# Reshaping an antibody against a HicB-like antitoxin

The surface this antibody Fv covers comprises a helix, a strand and neighbouring loops of a bacterial HicB-like antitoxin domain-containing protein. All structures here are modelled, so every effect on binding is a prediction and not a measurement.

Target: MREVIIYHGEDSYWIAECPSLPGCISQGKTKEEAIQNAKEAISCYIHALEEDHLSVPSERFDAMVVAV

Starting design: VH: QVQLVQSGAEVKKPGSSVKVSCKASGGSFSTPYRSWVRQAPGQGLEWMGGIFILLDQTNYAQKFQGRVTITADESSAYMELSSLRSEDTAVYYCATPDFARGILAYAYWGQGTLVTVSS VL: DIQMTQSPSTLSASVGDRVTITCRASQNINNYLAWYQQKPGKAPNLLIYKASNLHTGVPSRFSGSGSGTEFTLTISSLQPDDLATYYCQQSKDLSTFGQGTKVEVK

Predicted starting complex, target first:
């Protein structure tokens, strides 16, 4: 299971970003759409790595949000 | 829309090397994977290899292992083919899937780069 | 390597004909198969991905079917714009293309 960061983008779009898979970014008109698109993008990214016999990056569980 | 724009045509002598660039622009999506496909005159499409740009991880077709090097920077991918022979005369394409839309097949293609190898 | 064999290599057809192109894989590739159209002097265009999914903007007269080792691309009623070379591609293990099928006017 991979963490996804959801935030509001331009023109009322939501952006979903998977930090453990560099460059795996999706968007949607709603949070729910962005999350669903992220699931598909993550699946494609991982499959393409496996198809090329490359290592799949590990999941990160040490992420924190801090006030600065 | 993602656009892939490749460097211009090249004329090379046998035994030399060629490096073709592929710049991605447009769209709000990331294109984290880039592949290279070539086509000799009158022939079919031939997959050469690909790169996960931000992971800097590559894999190559066995036929080209040892002669091809694929690299990338923030916006561009590069394919270098060494020890050129006349049979390497071909159009070289870069292409990418659309992971953001769940499409593993190559949804976007560059315009192609003709490399001519002649003595 | 997974070999992809297309048949026929060349196909002559008239406008309005139903056209069927077959692609055979040397081993099971599940549904990791795509179809492309290429016109002379141009880059390939994606038609079908995952064996049967029509790519956005592709006319509905194109369809794909099959799984495992046998796949077909069908054009229900050939149009002048469809005169091209068609390629299948597997992405189950690295990637390989079929040798192509050229569709010509009879």
């Amino acid at each position: 299971m991979r963490e996804v960061i959801i935030y509001h983008g331009e023109d009322s779009y939501w952006i979903a970003e998977c930090p453990s898979l560099p460059g795996c970014i999706s968007q949607g008109k709603t949070k729910e759409e962005a999350i669903q698109n992220a699931k598909e993008a993550i699946s494609c990214y991982i499959h393409a790595l496996e198809e090329d016999h490359l290592s799949v990056p590990s999941e990160r569980f040490d992420a924190m949000v801090v006030a600065v | 829309q993602v656009q892939l724009v490749q460097s211009g045509a090249e004329v090379k002598k046998p035994g030399s090397s060629v490096k073709v660039s592929c710049k991605a622009s447009g769209g709000s999506f990331s294109t984290p994977y880039r592949s290279w496909v070539r086509q000799a005159p009158g022939q079919g499409l031939e997959w050469m290899g690909g790169i996960f740009i931000l992971l800097d991880q590559t894999n190559y077709a066995q036929k080209f292992q040892g002669r091809v090097t694929i690299t990338a920077d923030e916006s561009s991918a590069y394919m270098e083919l060494s020890s050129l022979r006349s049979e390497d005369t071909a159009v070289y394409y870069c292409a990418t899937p659309d992971f953001a839309r769940g499409i593993l097949a190559y949804a976007y293609w560059g315009q192609g780069t003709l490399v001519t190898v002649s003595s | 390597d997974i070999q992809m064999t297309q048949s026929p290599s060349t196909l002559s057809a008239s406008v309005g004909d139903r056209v069927t192109i077959t692609c055979r894989a040397s081993q099971n590739i599940n549904n990791y198969l795509a179809w492309y159209q290429q016109k002379p002097g141009k880059a390939p265009n994606l038609l079908i991905y995952k064996a049967s999914n029509l790519h956005t903007g592709v006319p509905s007269r194109f369809s794909g079917s099959g799984s495992g080792t046998e796949f077909t691309l069908t054009i229900s009623s050939l149009q002048p714009d469809d005169l091209a070379t068609y390629y299948c591609q597997q992405s189950k293990d690295l990637s390989t293309f079929g040798q192509g099928t050229k569709v010509e006017v009879k």

Numbering is sequential along each chain. Antibody residues carry VH or VL, and unprefixed residues belong to the target. Each round mutates the incumbent, the best design so far, and is compared with it.

## Round 1

Problem: What happens with VH F52Q and VL D93A?

Solution: The modelled interface deteriorates sharply, and the incumbent stays. VH Phe52 normally lies against Tyr45, Ala48, Leu49 and Leu54, while VL Asp93 hydrogen-bonds to His53. The variant cannot be placed reliably on the target, and either loss could be responsible.

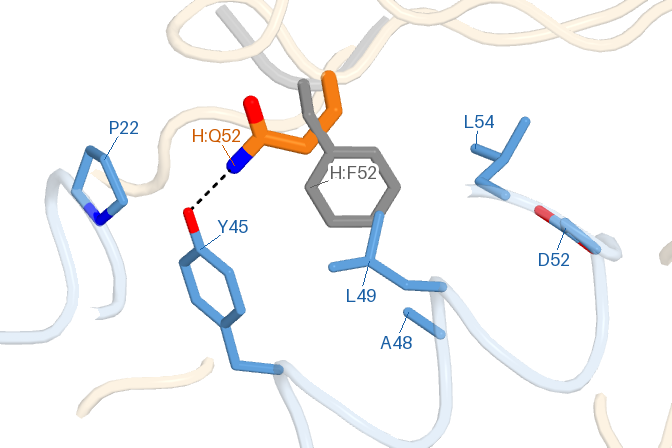
VH F52Q near Tyr45, Ala48, Leu49 and Leu54, with the old side chain gray, the new orange and the target blue. Each close-up shows one of several predicted models, with close polar atoms joined by dashes; the description keeps to bonds found in a majority of the models.

## Round 2

Problem: How do VH S28Q and VL L94F fare?

Solution: They are predicted to be neutral and are not kept. VH Gln28 only grazes Gln27, to which the serine hydrogen-bonds. VL Phe94 retains the backbone bond to Glu51 and contact with Asp52, and adds His53. Loss and gain may cancel.

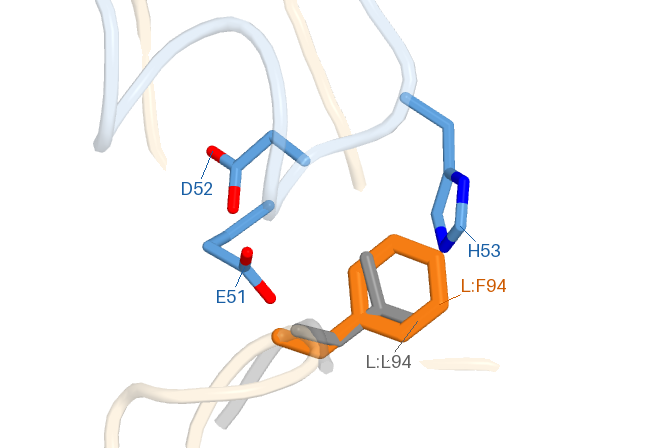
VL L94F beside Glu51, Asp52 and His53.

## Round 3

Problem: What follows from VH L54F and VL K92N?

Solution: Predicted binding is improved, making this the incumbent. In CDR-H2, VH Phe54 extends the leucine's contact with Pro22 to Gly23, whose exposed backbone plausibly suits a flat ring. VL Asn92 brushes His47 as well as Glu51, and the backbone of VL Ser91 gains a hydrogen bond to His47. Neither mutation can be credited alone.

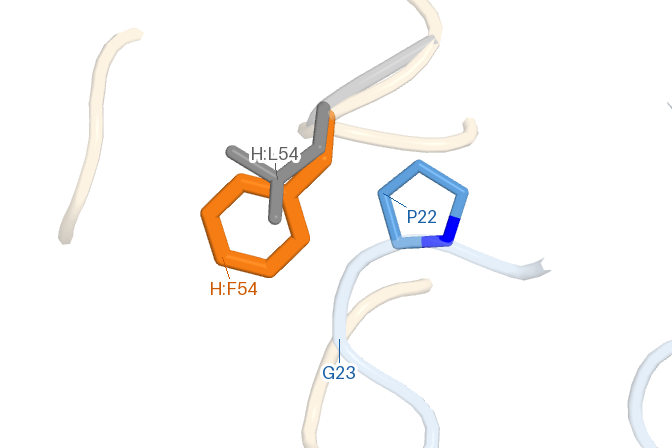
VH L54F beside Pro22 and Gly23.

## Round 4

Problem: What do VH Y33G and VL N92D do?

Solution: Predicted binding is essentially unchanged, so the incumbent remains. Glycine gives up the hydrogen bond from VH Tyr33 to Asp52, and VL Asp92 grazes only Glu51. A new bond from VH Gln57 to the Ser55 backbone may compensate.

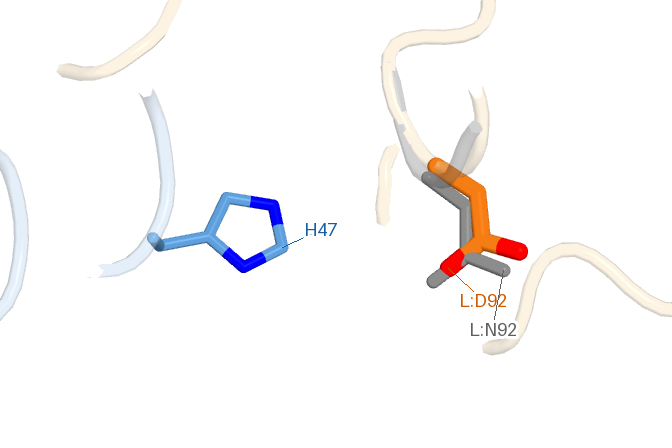
VL N92D near His47.

## Round 5

Problem: How does the design respond to VH F99L and VH A100P?

Solution: It comes out behind in the prediction, and both are dropped. In CDR-H3, VH Leu99 keeps the phenylalanine's contacts with Cys44 and Tyr45 but loses Ala48. VH Pro100 forms a backbone hydrogen bond to Ser26, which the alanine merely skims. Reduced packing or a stiffer loop could outweigh that bond.

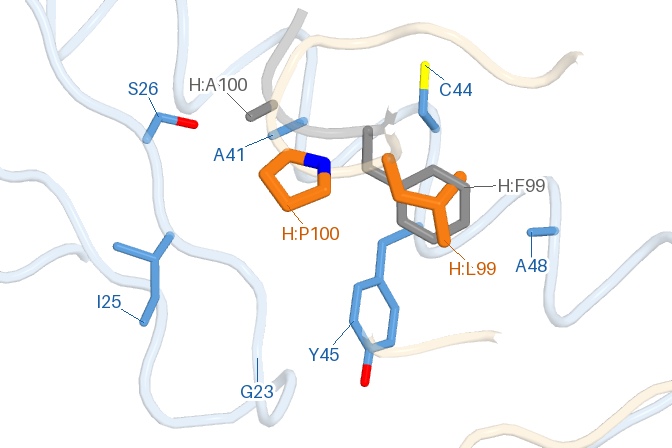
VH F99L and A100P near Ser26, Cys44, Tyr45 and Ala48.

## Round 6

Problem: What is the effect of VH L55K and VH N59K?

Solution: The pair is predicted to be strongly deleterious and is discarded. VH Leu55 nestles among Pro22, Tyr45, Leu49 and Pro57, and VH Asn59 hydrogen-bonds to the Asp52 backbone. With the lysines, no dependable binding arrangement emerges. Charge in that hydrophobic patch is a plausible cause, though not isolated.

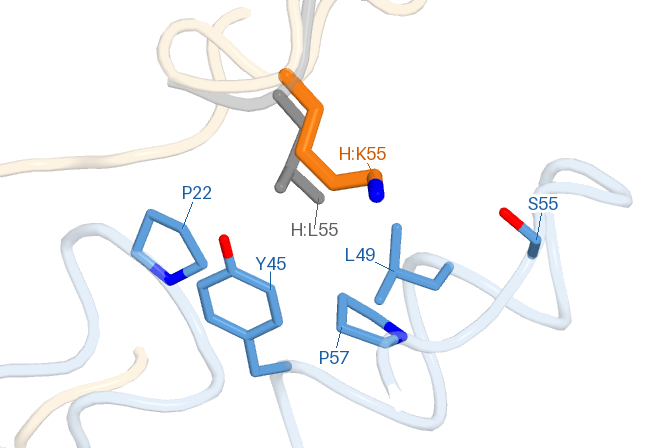
VH L55K near Pro22, Tyr45, Leu49 and Pro57.

## Round 7

Problem: Where do VH T58A and VH L104I lead?

Solution: The modelled interface improves, and both join the incumbent. VH Ala58, like the threonine, scarcely reaches Leu54. VH Ile104 keeps the leucine's contacts with Cys44 and His47 but loses Ala48. These contacts do not explain the gain.

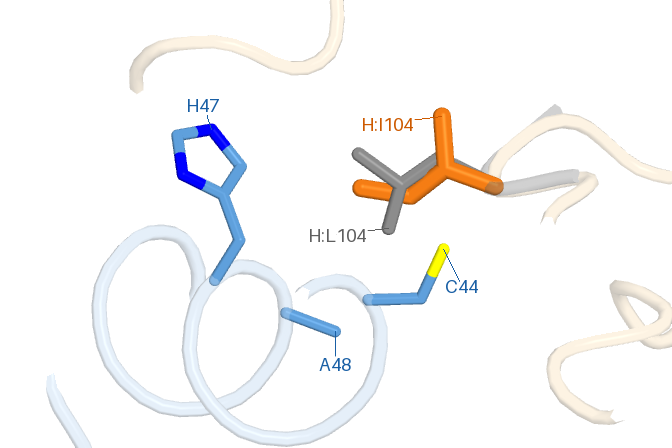
VH L104I beside Cys44, His47 and Ala48.

## Round 8

Problem: What comes of VH N59D and VL Y32F?

Solution: Predicted binding is greatly reduced, so neither is kept. VL Phe32 rests on His47 as the tyrosine does, but VH Asp59 loses the hydrogen bond to the Asp52 backbone. That makes it the likelier cause: aspartate lacks asparagine's donor group and brings negative charge toward an acidic residue.

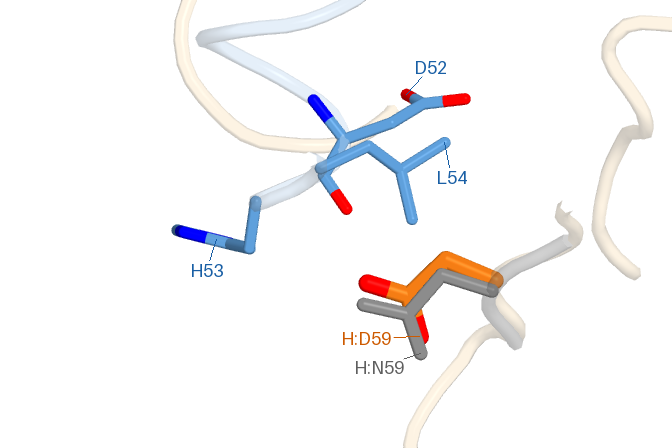
VH N59D near Asp52, His53 and Leu54.

## Round 9

Problem: How do VH P32E and VH I104E compare with the incumbent?

Solution: They come out far behind in the prediction and are dropped. VH Glu32 retains the proline's contact with Tyr45 but loses Gly23. VH Glu104 leaves His47 and hardly meets Cys44. Carboxylates probably substitute poorly for nonpolar packing at one or both sites.

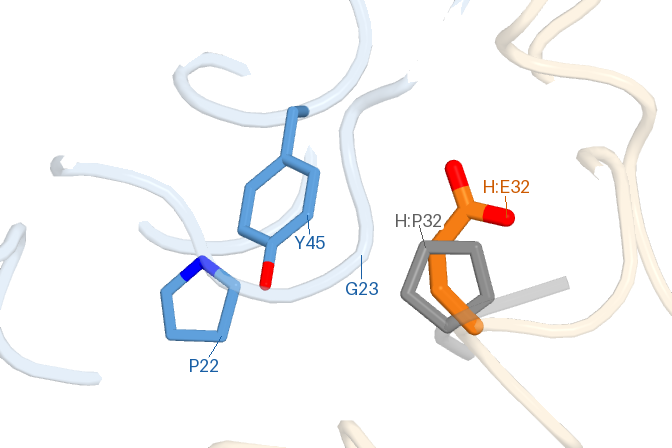
VH P32E near Pro22, Gly23 and Tyr45.

## Round 10

Problem: What happens with VH P32V and VL D93L?

Solution: The modelled interface deteriorates greatly, leaving the incumbent in place. VH Val32 preserves contact with Gly23 and Tyr45, while VL Leu93 rests against His53 without the aspartate's hydrogen bond. Packing also disappears between VH Tyr33 and Asp52 and between VL Leu94 and His53. The missing bond or the loss of proline's rigidity may be responsible.

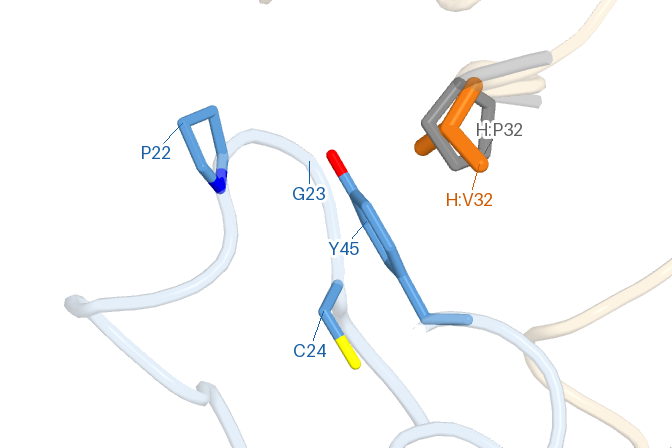
VH P32V near Pro22, Gly23, Cys24 and Tyr45.

## Round 11

Problem: What do VH S30T and VH Y33G bring?

Solution: Predicted binding falls steeply, and both are discarded. VH Thr30 only skims Gly23, where the serine sits snugly, and VH Gly33 abandons Asp52. VH Gln57 again bonds to the Ser55 backbone. Since Y33G is part of a neutral pair in round 4, the threonine or the combination is suspect, although the background differs.

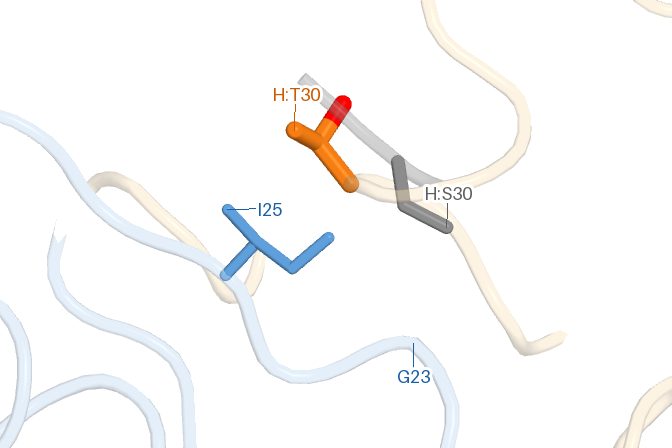
VH S30T near Gly23 and Ile25.

## Round 12

Problem: How do VH G102P and VL N92Y fare?

Solution: They are predicted to be strongly deleterious, so the incumbent stands. VH Pro102 presses on Glu40 and Cys44 more than the glycine does, and VH Gln57 bonds to the Ser55 backbone, but VH Ile104 loses His47. VL Tyr92 remains marginal at Glu51. Proline may distort CDR-H3, though the contacts leave the cause uncertain.

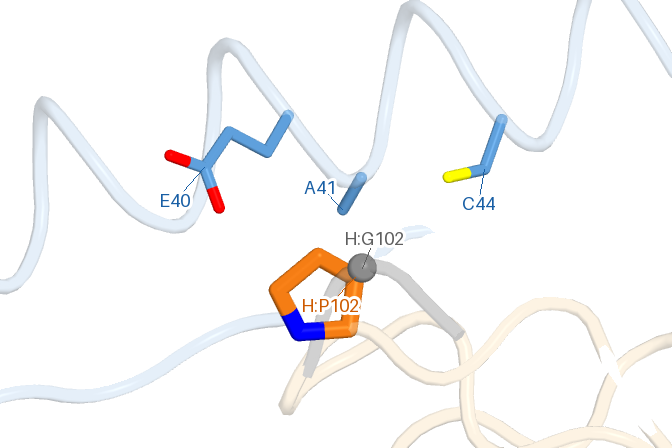
VH G102P beside Glu40, Ala41 and Cys44.

## Round 13

Problem: What follows from VH I103V and VL L94G?

Solution: Predicted binding is reduced, and neither is retained. VH Val103 grazes Cys44, as the isoleucine does. VL Gly94 keeps the backbone bond to Glu51 but loses the leucine's packing against Asp52 and His53, and VH Tyr33 loses packing against Asp52. A side chain at VL 94 seems useful.

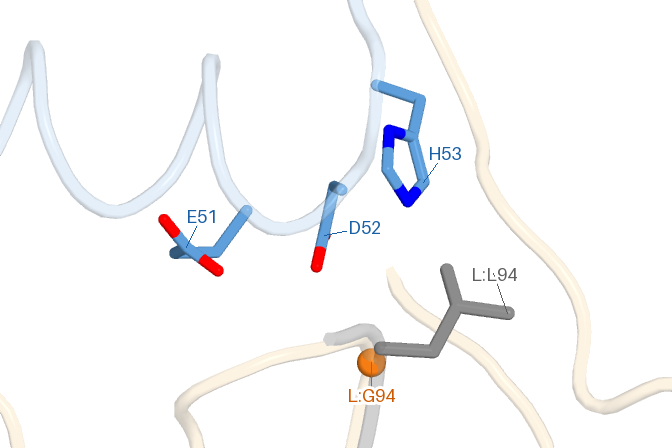
VL L94G beside Glu51, Asp52 and His53.

## Round 14

Problem: What is the effect of VH S30N and VH Y33F?

Solution: The pair comes out behind in the prediction and is set aside. VH Asn30 exchanges close contact with Gly23 for glancing contact with Gly23 and Ile25. VH Phe33 lacks the hydroxyl that bonds to Asp52. Either loss might matter, despite VH Gln57 bonding to the Ser55 backbone.

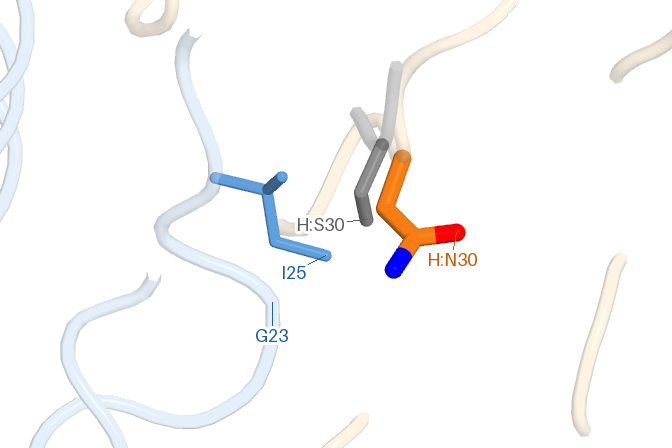
VH S30N near Gly23 and Ile25.

## Round 15

Problem: What is the effect of VH S30N and VH Y33K?

Solution: The pair is predicted to be beneficial and becomes the incumbent. VH Asn30 again only brushes Gly23 and Ile25, while VH Lys33 replaces the tyrosine's hydrogen bond with salt bridges to Glu51 and Asp52. Only VH 33 differs from round 14, so lysine accounts for the advantage over phenylalanine, probably by complementing both acids.

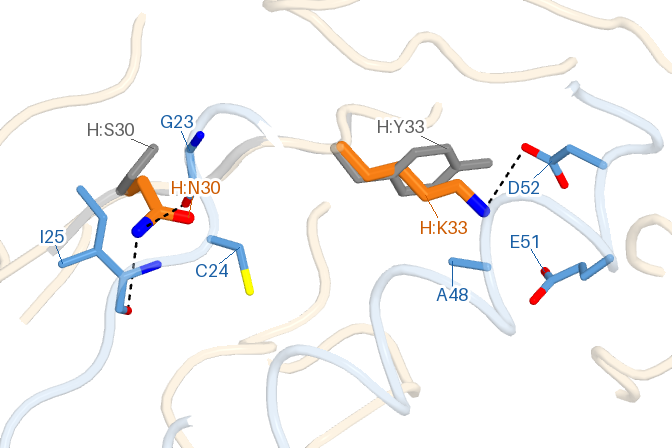
VH Y33K and S30N near Gly23, Ile25, Glu51 and Asp52.

## Round 16

Problem: Where do VH K33H and VH I104P lead?

Solution: The modelled interface deteriorates, and the incumbent stays. VH His33, shorter and usually uncharged, forms neither salt bridge. VH Pro104 keeps Cys44 but loses His47. VH Leu55 also loses Tyr45, and VH Phe99 loses its contact with Ala41.

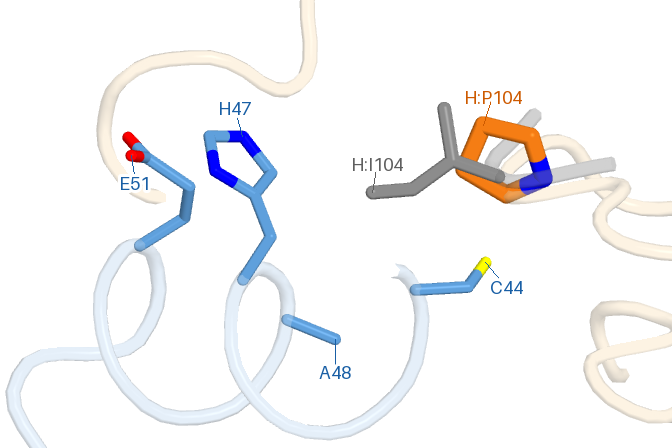
VH I104P near Cys44, His47, Ala48 and Glu51.

## Round 17

Problem: What comes of VH F99M and VH I104P?

Solution: Predicted binding is about the same, so neither is adopted. VH Met99 holds Cys44 and Tyr45 but loses Ala41 and Ala48, and VH Pro104 again loses His47. VH Phe29 leaves Ile25, while VH Gln57 bonds to the Ser55 backbone. This tolerance hints that K33H drives the decline in round 16, unless methionine compensates here.

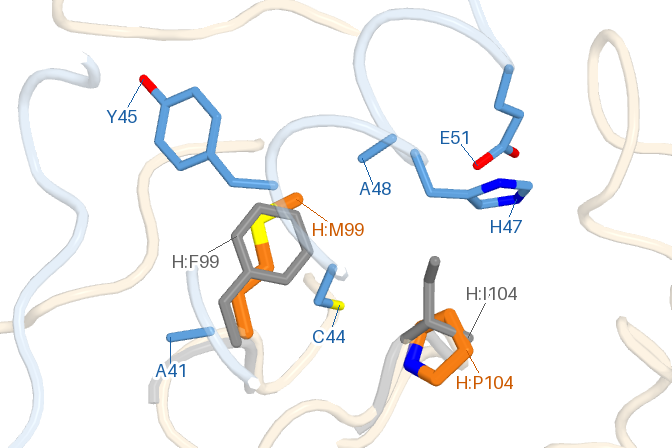
VH F99M and I104P near Ala41, Cys44, Tyr45, His47 and Ala48.

## The best design

The round 15 design is best overall, far ahead of the start in the prediction and with a confidently modelled interface. It carries VH S30N, Y33K, L54F, T58A and L104I, plus VL K92N.

Final design: VH: QVQLVQSGAEVKKPGSSVKVSCKASGGSFNTPKRSWVRQAPGQGLEWMGGIFIFLDQANYAQKFQGRVTITADESSAYMELSSLRSEDTAVYYCATPDFARGIIAYAYWGQGTLVTVSS VL: DIQMTQSPSTLSASVGDRVTITCRASQNINNYLAWYQQKPGKAPNLLIYKASNLHTGVPSRFSGSGSGTEFTLTISSLQPDDLATYYCQQSNDLSTFGQGTKVEVK

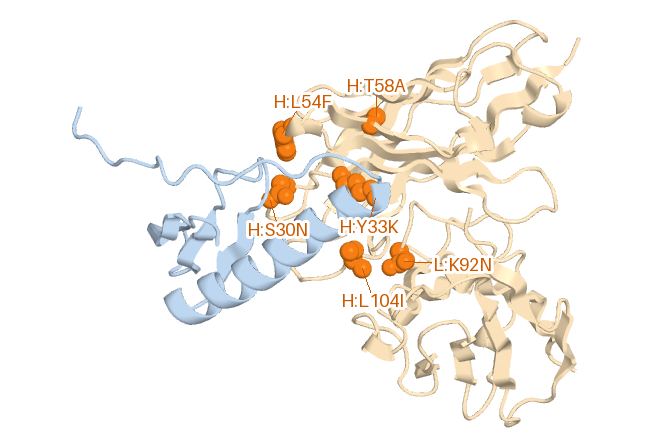
The final complex, with the target pale blue, the antibody pale orange and side chains differing from the start as orange spheres.

## What this target wants

The predictions favor hydrophobic cover over the helix and adjacent loops: VH Phe52 and Leu55 around Tyr45 and Leu49, VH Pro32 and Phe54 at Gly23, and nonpolar side chains at VH 99 and 104 against Cys44.

At the helix's acidic end, they favor lysine at VH 33 facing Glu51 and Asp52, a hydrogen-bond donor such as asparagine at VH 59, aspartate at VL 93 for His53, and a sizeable nonpolar side chain at VL 94.

They disfavor charges at VH 32, 55, 59 and 104, glutamine at VH 52, and proline at VH 100 or 102. These warnings all come from paired mutations, so each remains an inference.